Changing a nanobody against an O-methyltransferase

The target is an O-methyltransferase from Actinomycetota, possibly a single domain of it: MNGIIRREVERYAEEHTTPPPPHLLALAEQTREKLSSPQMMTGPVEGRFLEMLVFASRARRVLEIGTFSGYSSLSMAAGLTAGGHIISCEIDPEVAEVARGHIAASPYADRIEIRVGPALDTVAELAGPFDLVFIDADKVVYRDYLEAVLPKLSERGLIAFDNTLWSGRVVDQIEPDERTRALIELNDTLRADPRVVCVQLTVRDGITLVRRASHT

The starting nanobody, numbered sequentially along its chain, is: QVQLQESGGGSVQPGGSLTLSCAASGYTPGHYLMGWFRQAPGKENEGVAAIGLRIGFATYADSVKGRFTISRDNAKDTVYLRMNSLKPEDTAIYYCASFYWSSSSGGPSFYWGQGTQVTVSS

Backbone model:
Amino acid sequence: MNGIIRREVERYAEEHTTPPPPHLLALAEQTREKLSSPQMMTGPVEGRFLEMLVFASRARRVLEIGTFSGYSSLSMAAGLTAGGHIISCEIDPEVAEVARGHIAASPYADRIEIRVGPALDTVAELAGPFDLVFIDADKVVYRDYLEAVLPKLSERGLIAFDNTLWSGRVVDQIEPDERTRALIELNDTLRADPRVVCVQLTVRDGITLVRRASHT
Amino acid sequence: QVQLQESGGGSVQPGGSLTLSCAASGYTPGHYLMGWFRQAPGKENEGVAAIGLRIGFATYADSVKGRFTISRDNAKDTVYLRMNSLKPEDTAIYYCASFYWSSSSGGPSFYWGQGTQVTVSS
């Protein structure tokens, strides 16, 4: 996975971000040993950014689509208000079990609940509202996640889509593959959708923030 | 390539103090954190403390907060873990680690020392 900014600028930002707490460093080591594709973890800069979103939004009820190792779940948990809670969706029960182990070894074990199964099924069963929704799962499903989540977003809630710049492939001059095409279509859809206001950030692999255009 | 050498382990009574040292040598581009991990018999690795190499920001596990202090001497390329108010449950092999993670890498990378034993018993 390639960065989208100059390497030396990216390193400078990493060095000037508060380091991950020790339980996230332990998680990072264990993920490298226990799961395939450890490069998929959120990472130190994006992890603190997600914590800041939760903190600044005063989120009490957070939904995550795509648990993986639990890195982003735990990053967000550090920003929760008192009594705040995260529901995290993971389709693979073996991956979920690894993430549960990491969460259990953290100070936030009682703040994060993992739901196993297809996220669209889980979201359909959950009552809203959610104050923050972080989406980091199968890219071809992102538009379906938008439609499922938007009605369950609180008045001042935010959606954060991860990987929306896809290592810069969204601007490549070649025929896009299925995931790249899905992300381009999502990006175009969000820009044109009168229901929302969005901003796409060049943080790590692209984060797109979305809010309702009307917050009455 | 960074090499890490721990020292300062030993035996101490409950309530005692020890200071661990980790001397770093060599060079590894992109490494920006150093820290301490510990492993008690039959348990998984636990992250204890970490410190940023440029800015000196420190983070701690809840179990050691207020008792342990991580610090760095830039002139000596050495990181210290001052451990006060030691408890029997602090007994473990303590490992120094150097950490590398960038978005262009294949994920997180750790370089490890050999470990130093800390034993807290009467």
């Amino acid at each position: 996975m390639n960065g989208i900014i100059r390497r030396e600028v990216e390193r400078y930002a990493e060095e000037h971000t508060t380091p991950p707490p020790p339980h996230l460093l332990a998680l990072a080591e264990q993920t490298r040993e226990k799961l395939s594709s450890p490069q998929m973890m959120t990472g130190p800069v994006e992890g603190r950014f997600l914590e800041m979103l939760v903190f600044a939004s005063r989120a009490r009820r957070v939904l995550e689509i795509g648990t993986f190792s639990g890195y982003s779940s735990l990053s967000m948990a550090a920003g929760l208000t008192a009594g705040g809670h995260i529901i995290s969706c993971e389709i693979d029960p073996e991956v979920a079990e690894v993430a549960r182990g990491h969460i259990a070894a953290s100070p936030y074990a009682d703040r994060i609940e993992i739901r196993v199964g297809p996220a669209l099924d889980t979201v359909a069963e959950l009552a809203g509202p959610f104050d923050l929704v972080f989406i980091d799962a199968d890219k071809v499903v992102y538009r379906d996640y938008l439609e499922a989540v938007l009605p369950k977003l609180s008045e001042r809630g935010l959606i954060a889509f991860d990987n929306t710049l896809w290592s810069g492939r969204v601007v490549d001059q070649i025929e896009p593959d299925e995931r790249t095409r899905a992300l381009i279509e999502l990006n175009d859809t969000l820009r044109a959708d009168p229901r929302v206001v969005c901003v796409q950030l060049t943080v790590r692999d692209g984060i797109t923030l979305v809010r309702r255009a009307s917050h009455t | 390539q960074v090499q890490l050498q721990e020292s300062g382990g030993g035996s101490v009574q409950p309530g005692g103090s020890l200071t661990l040292s980790c001397a770093a040598s060599g060079y590894t581009p992109g490494h920006y954190l150093m820290g301490w991990f510990r492993q008690a018999p039959g348990k998984e690795n636990e992250g204890v403390a970490a410190i940023g190499l440029r800015i000196g920001f420190a983070t701690y596990a809840d179990s050691v907060k207020g008792r342990f202090t991580i610090s760095r001497d830039n002139a000596k390329d050495t990181v210290y873990l001052r451990m006060n108010s030691l408890k029997p449950e602090d007994t473990a092999i303590y490992y120094c680690a150097s950490f590398y993670w960038s978005s262009s890498s294949g994920g997180p990378s750790f370089y490890w020392g050999q470990g130093t034993q800390v034993t807290v018993s009467s």

Every structure and binding outcome here comes from computation rather than experiment.

Variant 1. Thr59→Ser in CDR2 with Phe110→Leu in CDR3 is predicted to weaken binding greatly. In the starting design, Thr59 hydrogen-bonds to the backbone of target Pro20 and rests against Pro21, while Phe110 covers target Ala28 and Glu29. Both replacements trim nonpolar surface, but the variant has no reliable pose to show which loss matters. The starting design remains the current lead.

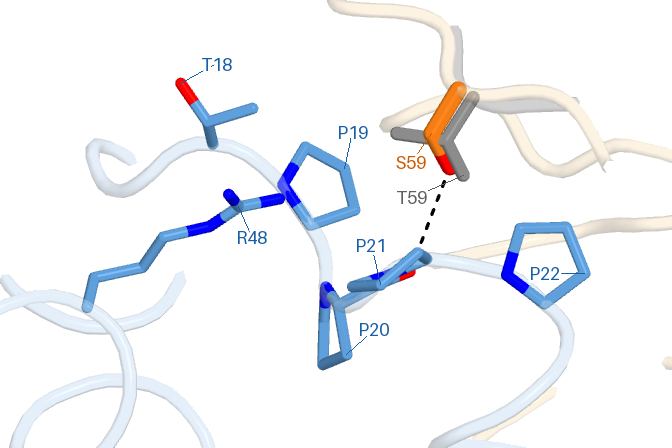
Thr59→Ser near target Pro19, Pro20 and Pro21, with the old side chain gray, the new one orange and target residues blue. Throughout, dashed lines are the polar contacts of just the one model drawn; only those that persist from model to model count as bonds in the text.

Variant 2. Combining Gly52→Met in CDR2 with Ser104→Val and Phe110→Met in CDR3 ranks far lower than the current lead. Met52 reaches target Glu15 and Pro19, Val104 meets Arg7, and Met110 keeps Glu29 but leaves Ala28. Binder Arg54 gains a hydrogen bond to target His16, yet Ile55 loses that histidine and Thr59 loses its backbone hydrogen bond. The bulk at 52 may be displacing CDR2.

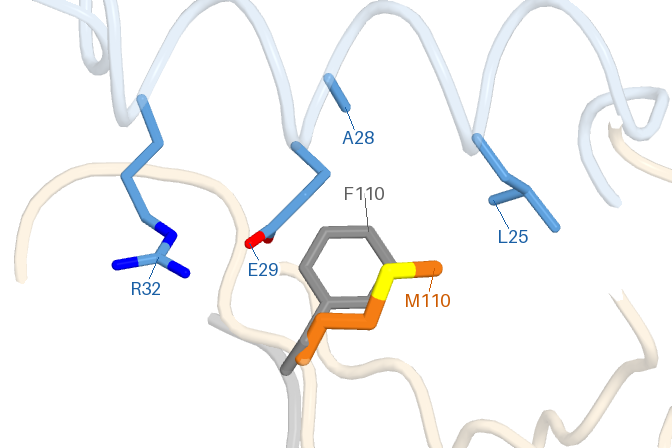
Phe110→Met beside target Leu25, Ala28, Glu29 and Arg32.

Variant 3. With Leu33→Lys in CDR1 and Gly106→Thr in CDR3, predicted binding is about the same. The pose, however, changes: Leu33 lies on target Pro19, whereas Lys33 forms salt bridges with Asp92 and Glu94. Thr106 loses the glycine's faint contact with target Gln39. A charge suits acidic partners better than a proline ring, which may explain the move. Neither change is kept.

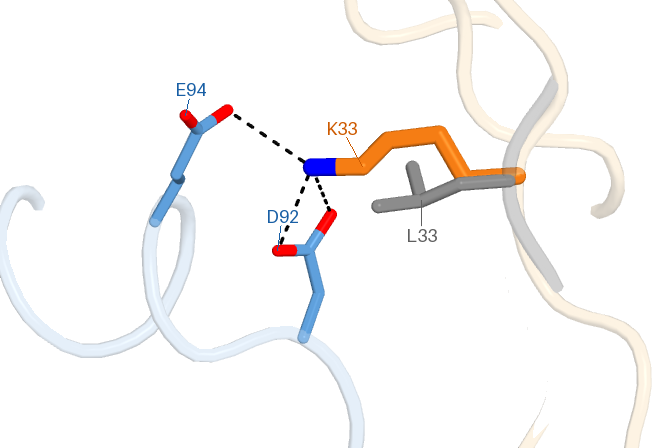
Leu33→Lys with target Asp92 and Glu94, the old binder overlaid on the new pose.

Variant 4. Predicted binding falls sharply with Leu33→Phe, Thr59→Gly and, in CDR3, Phe99→Leu. In the current lead, Leu33 and Thr59 engage the target's Pro19–Pro21 loop, and Phe99 sits on its Leu25. The changes enlarge one side chain, remove another and shrink the third, and no dependable pose emerges to separate their effects.

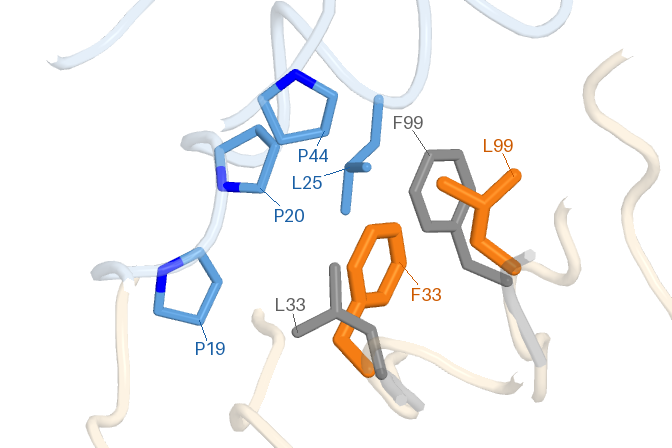
Leu33→Phe and Phe99→Leu near target Pro19, Pro20, Leu25 and Pro44, with the variant overlaid on the earlier pose.

Variant 5. Pro29→Asp in CDR1 with Phe57→Gly in CDR2 is predicted to strengthen binding. Neither residue at 29 makes lasting contact with the target. Gly57 only grazes target Pro19, where the phenylalanine was packed, and binder Arg54 lets go of His16. These contacts do not explain the gain, though both changes could give their loops more freedom. This variant becomes the current lead.

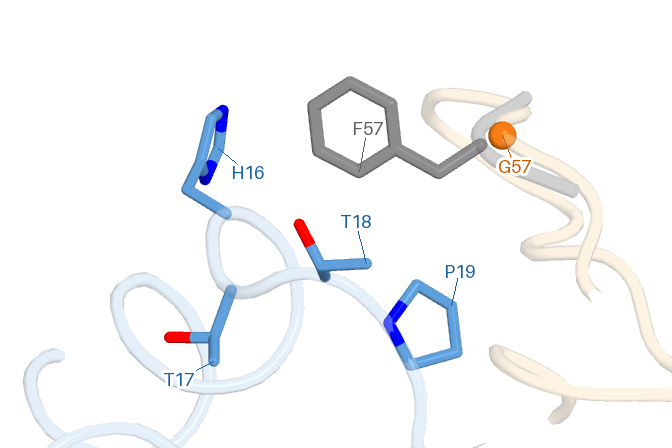
Phe57→Gly beside target His16, Thr17, Thr18 and Pro19.

Variant 6. Thr59→Gln, together with Ser102→Ala and Gly106→Ala in CDR3, ranks level with the current lead. Gln59 gives up the hydrogen bond to target Pro20 but lies against Pro19 and Pro21. Ala102, lacking a hydroxyl, loses the serine's hydrogen bonds to target Glu10 and Glu14, and Ala106 still brushes Gln39. Those hydrogen bonds seem dispensable here, or new packing offsets them. The lead is unchanged.

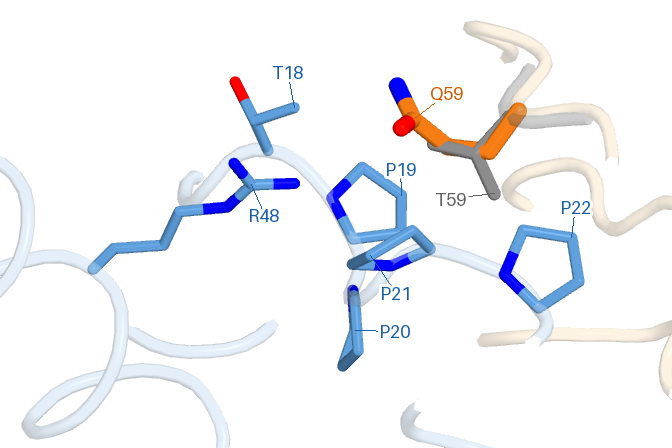
Thr59→Gln beside target Pro19, Pro20, Pro21 and Pro22.

Variant 7. Asp29→Phe, Ile55→Val and Gly57→Leu together rank much lower. Phe29 stays clear of the target, the shorter Val55 in CDR2 no longer reaches target His16, and Leu57 settles on Thr18. Binder Leu53, Arg54 and Tyr100 gain contacts, but in CDR3, Trp101 loses target Ala28 and Pro108 loses Arg32. Repacking CDR2 may thus come at the expense of CDR3.

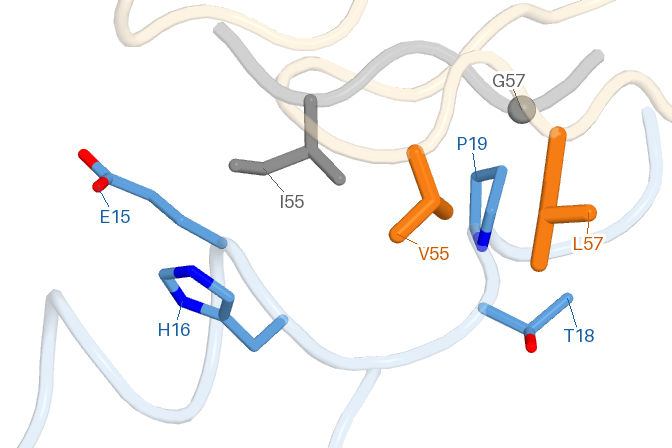
Gly57→Leu and Ile55→Val near target Glu15, His16, Thr18 and Pro19.

Variant 8. A large drop in predicted binding follows Phe99→Pro, Trp101→Phe and Ser102→Asn, all in CDR3. Trp101 normally nestles among target Ala28, Met41, Gly43, Pro44 and Tyr71, whereas Phe101 merely skims Asn2. Pro99 leaves target Leu25, and Asn102 bonds to neither Glu10 nor Glu14. The smaller ring may fill the site poorly, or proline may bend the loop away.

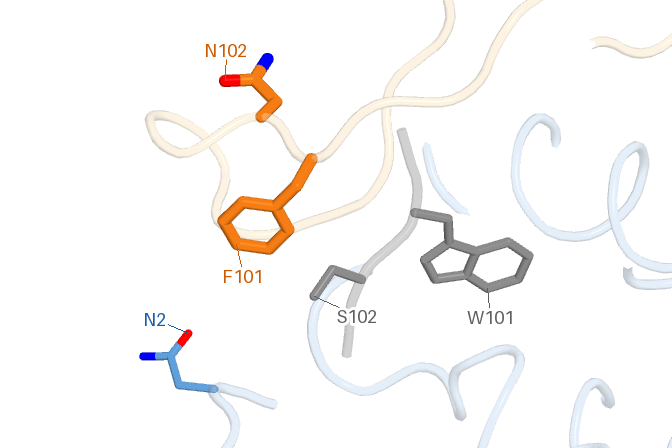
Trp101→Phe and Ser102→Asn with target Asn2, the old binder overlaid on the new pose.

Variant 9. Gly52→Asn with Ser109→Tyr in CDR3 is predicted to weaken binding. Where glycine has no stable contact, Asn52 hydrogen-bonds to the backbone of target Glu15 and Thr17 and touches Pro19, which binder Thr59 now also meets. Position 109 stays off the target. The added contacts do not account for the decline, although burying an amide can cost more than its hydrogen bonds repay.

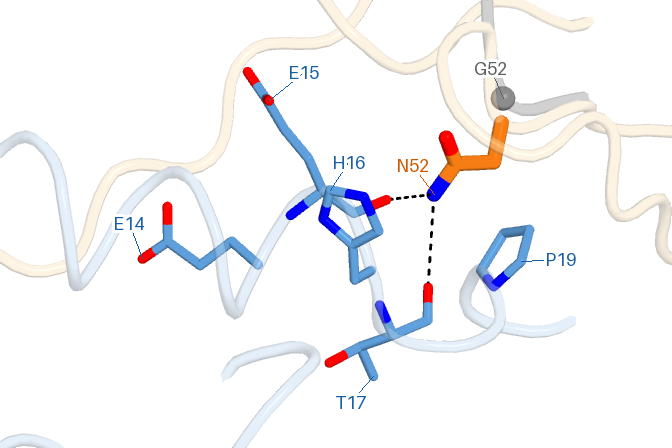
Gly52→Asn beside target Glu15, Thr17 and Pro19.

Variant 10. Pairing Ser103→Ile in CDR3 with Ser109→Tyr ranks lower than the current lead. Ile103 keeps the serine's contact with target Arg204 and adds Gly3 and Glu10. Tyr109 comes just within reach of target Arg32, to which the backbone of binder Pro108 now hydrogen-bonds. Framework Asp62 loses target Pro107, hinting at a small shift of the nanobody, but the contacts give no clear cause.

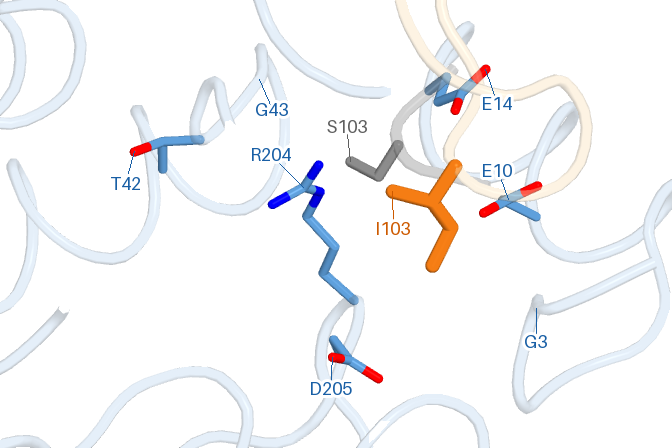
Ser103→Ile among target Gly3, Glu10, Glu14 and Arg204.

Variant 11. Tyr32→His in CDR1, with Gly107→Thr and Phe110→Tyr in CDR3, leaves predicted binding essentially unchanged. His32 retains little of the tyrosine's contact with target Glu15. Thr107 rests on target Pro38 and Gln39, where glycine hardly registers, while binder Pro108 loses Met41. Tyr110 leaves target Ala28 but keeps Glu29, and its hydroxyl allows a hydrogen bond to the Leu25 backbone. Gains and losses may cancel, and the lead stands.

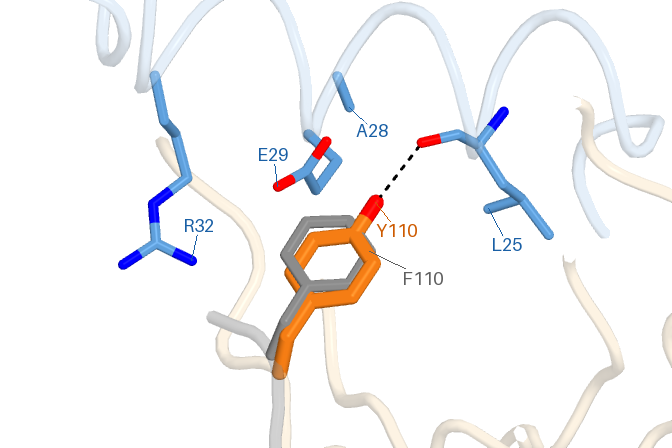
Phe110→Tyr beside target Leu25, Ala28, Glu29 and Arg32.

Variant 12. Leu33→Ile, Gly57→Asp and Phe99→Gly are predicted to weaken binding severely. No trustworthy pose results, so only the lead offers clues. Glycine at 99 removes the side chain covering target Leu25, while the other changes put a differently branched residue and a charge beside target Pro19. Any of these could disturb this nonpolar patch.

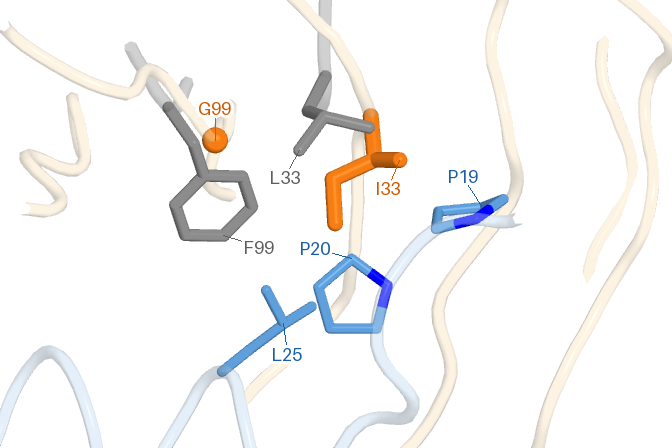
Leu33→Ile and Phe99→Gly near target Pro19, Pro20 and Leu25.

Variant 13. The pair Ala50→Asp in CDR2 and Gly107→Thr ranks far lower. In the lead, Ala50 lightly touches target Pro22 and Leu25, and Gly107 is close to Gln39; the variant cannot be placed with confidence. Because Thr107 is tolerated in variant 11, albeit with other partners, the likelier cause is a carboxylate forced against nonpolar residues.

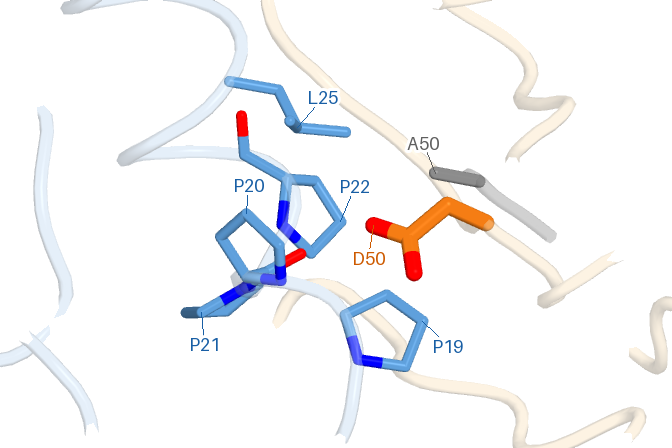
Ala50→Asp near target Pro19, Pro22 and Leu25.

Variant 14. With Gly106→Ser, Gly107→Val and Phe110→Leu, predicted binding is much weaker. Both glycines lie lightly against target Gln39; Ser106 now skirts a wider patch, and Val107 presses on Arg32, Pro38 and Met41. Leu110 holds target Glu29 but not Ala28. Binder Thr59 gains Pro19, yet Trp101 loses target Gly43 and Tyr71, and Pro108 loses Arg32. The added bulk may lever the tryptophan out of place.

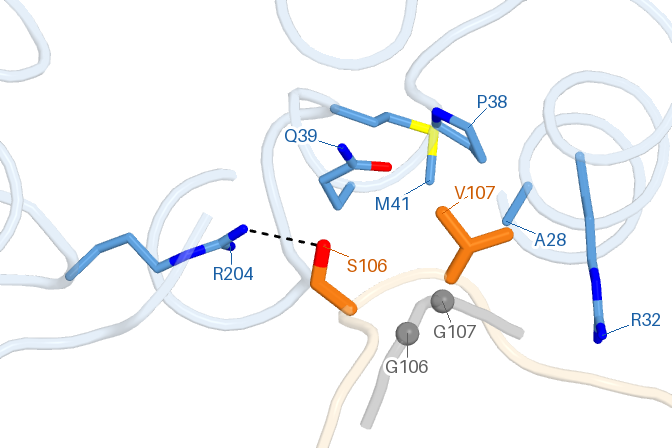
Gly106→Ser and Gly107→Val near target Arg32, Pro38, Gln39 and Met41, the old binder overlaid on the new pose.

Variant 15. Phe99→Ile, Ser103→Ile and Ser109→Tyr together rank higher, giving a new current lead. Ile99 keeps target Leu25, Ile103 keeps Arg204, and Tyr109 now lies against Arg32. Binder Pro108 trades its packing on Arg32 for a backbone hydrogen bond, Tyr32 gains target Pro20 and Pro44, and Trp101 releases Met41. Only Phe99→Ile separates this from variant 10, so it makes the difference in this background. Its compact, beta-branched shape may let neighboring residues settle closer.

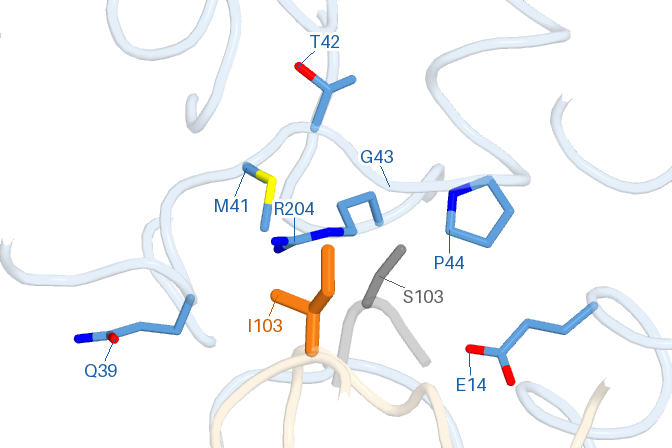
Ser103→Ile near target Glu14, Met41, Gly43 and Arg204.

Variant 15 is the best design overall and is predicted to bind far more strongly than the start, with a confidently modelled interface. It carries Pro29→Asp, Phe57→Gly, Phe99→Ile, Ser103→Ile and Ser109→Tyr.

Its sequence is: QVQLQESGGGSVQPGGSLTLSCAASGYTDGHYLMGWFRQAPGKENEGVAAIGLRIGGATYADSVKGRFTISRDNAKDTVYLRMNSLKPEDTAIYYCASIYWSISSGGPYFYWGQGTQVTVSS

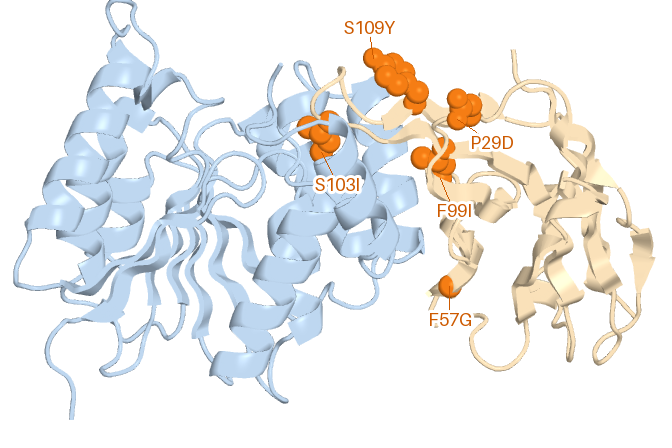
The final complex, with the target pale blue, the binder pale orange and side chains that differ from the start as orange spheres.

The predictions favor a binder that covers the nonpolar surface around target Pro19, Leu25 and Pro44. Binder Trp101 supplies a large ring against Leu25, Ala28, Gly43, Pro44 and Tyr71, supported by Tyr32, Leu33 and framework Phe37. Position 99 does best with isoleucine, in company with Ile103 and Tyr109. Leucine, proline and glycine at 99 appear only in much lower-ranked combinations, so hydrophobicity alone may not suffice. Position 110 seems to want an aromatic ring over target Glu29.

Around this core, the favored design pairs binder Arg54 with target Glu15 and binder Glu44 with target Lys34, and offers CDR3 backbone hydrogen bonds to target Arg32. Threonine or glutamine at 59 fits the target's proline loop, and glycine suits 52 and 57. Most changes come in groups, so the cautions are tentative: avoid a charge at 50, larger residues at 52, smaller ones at 59, and anything that unseats Trp101. Extra contacts alone do not reliably improve predicted binding.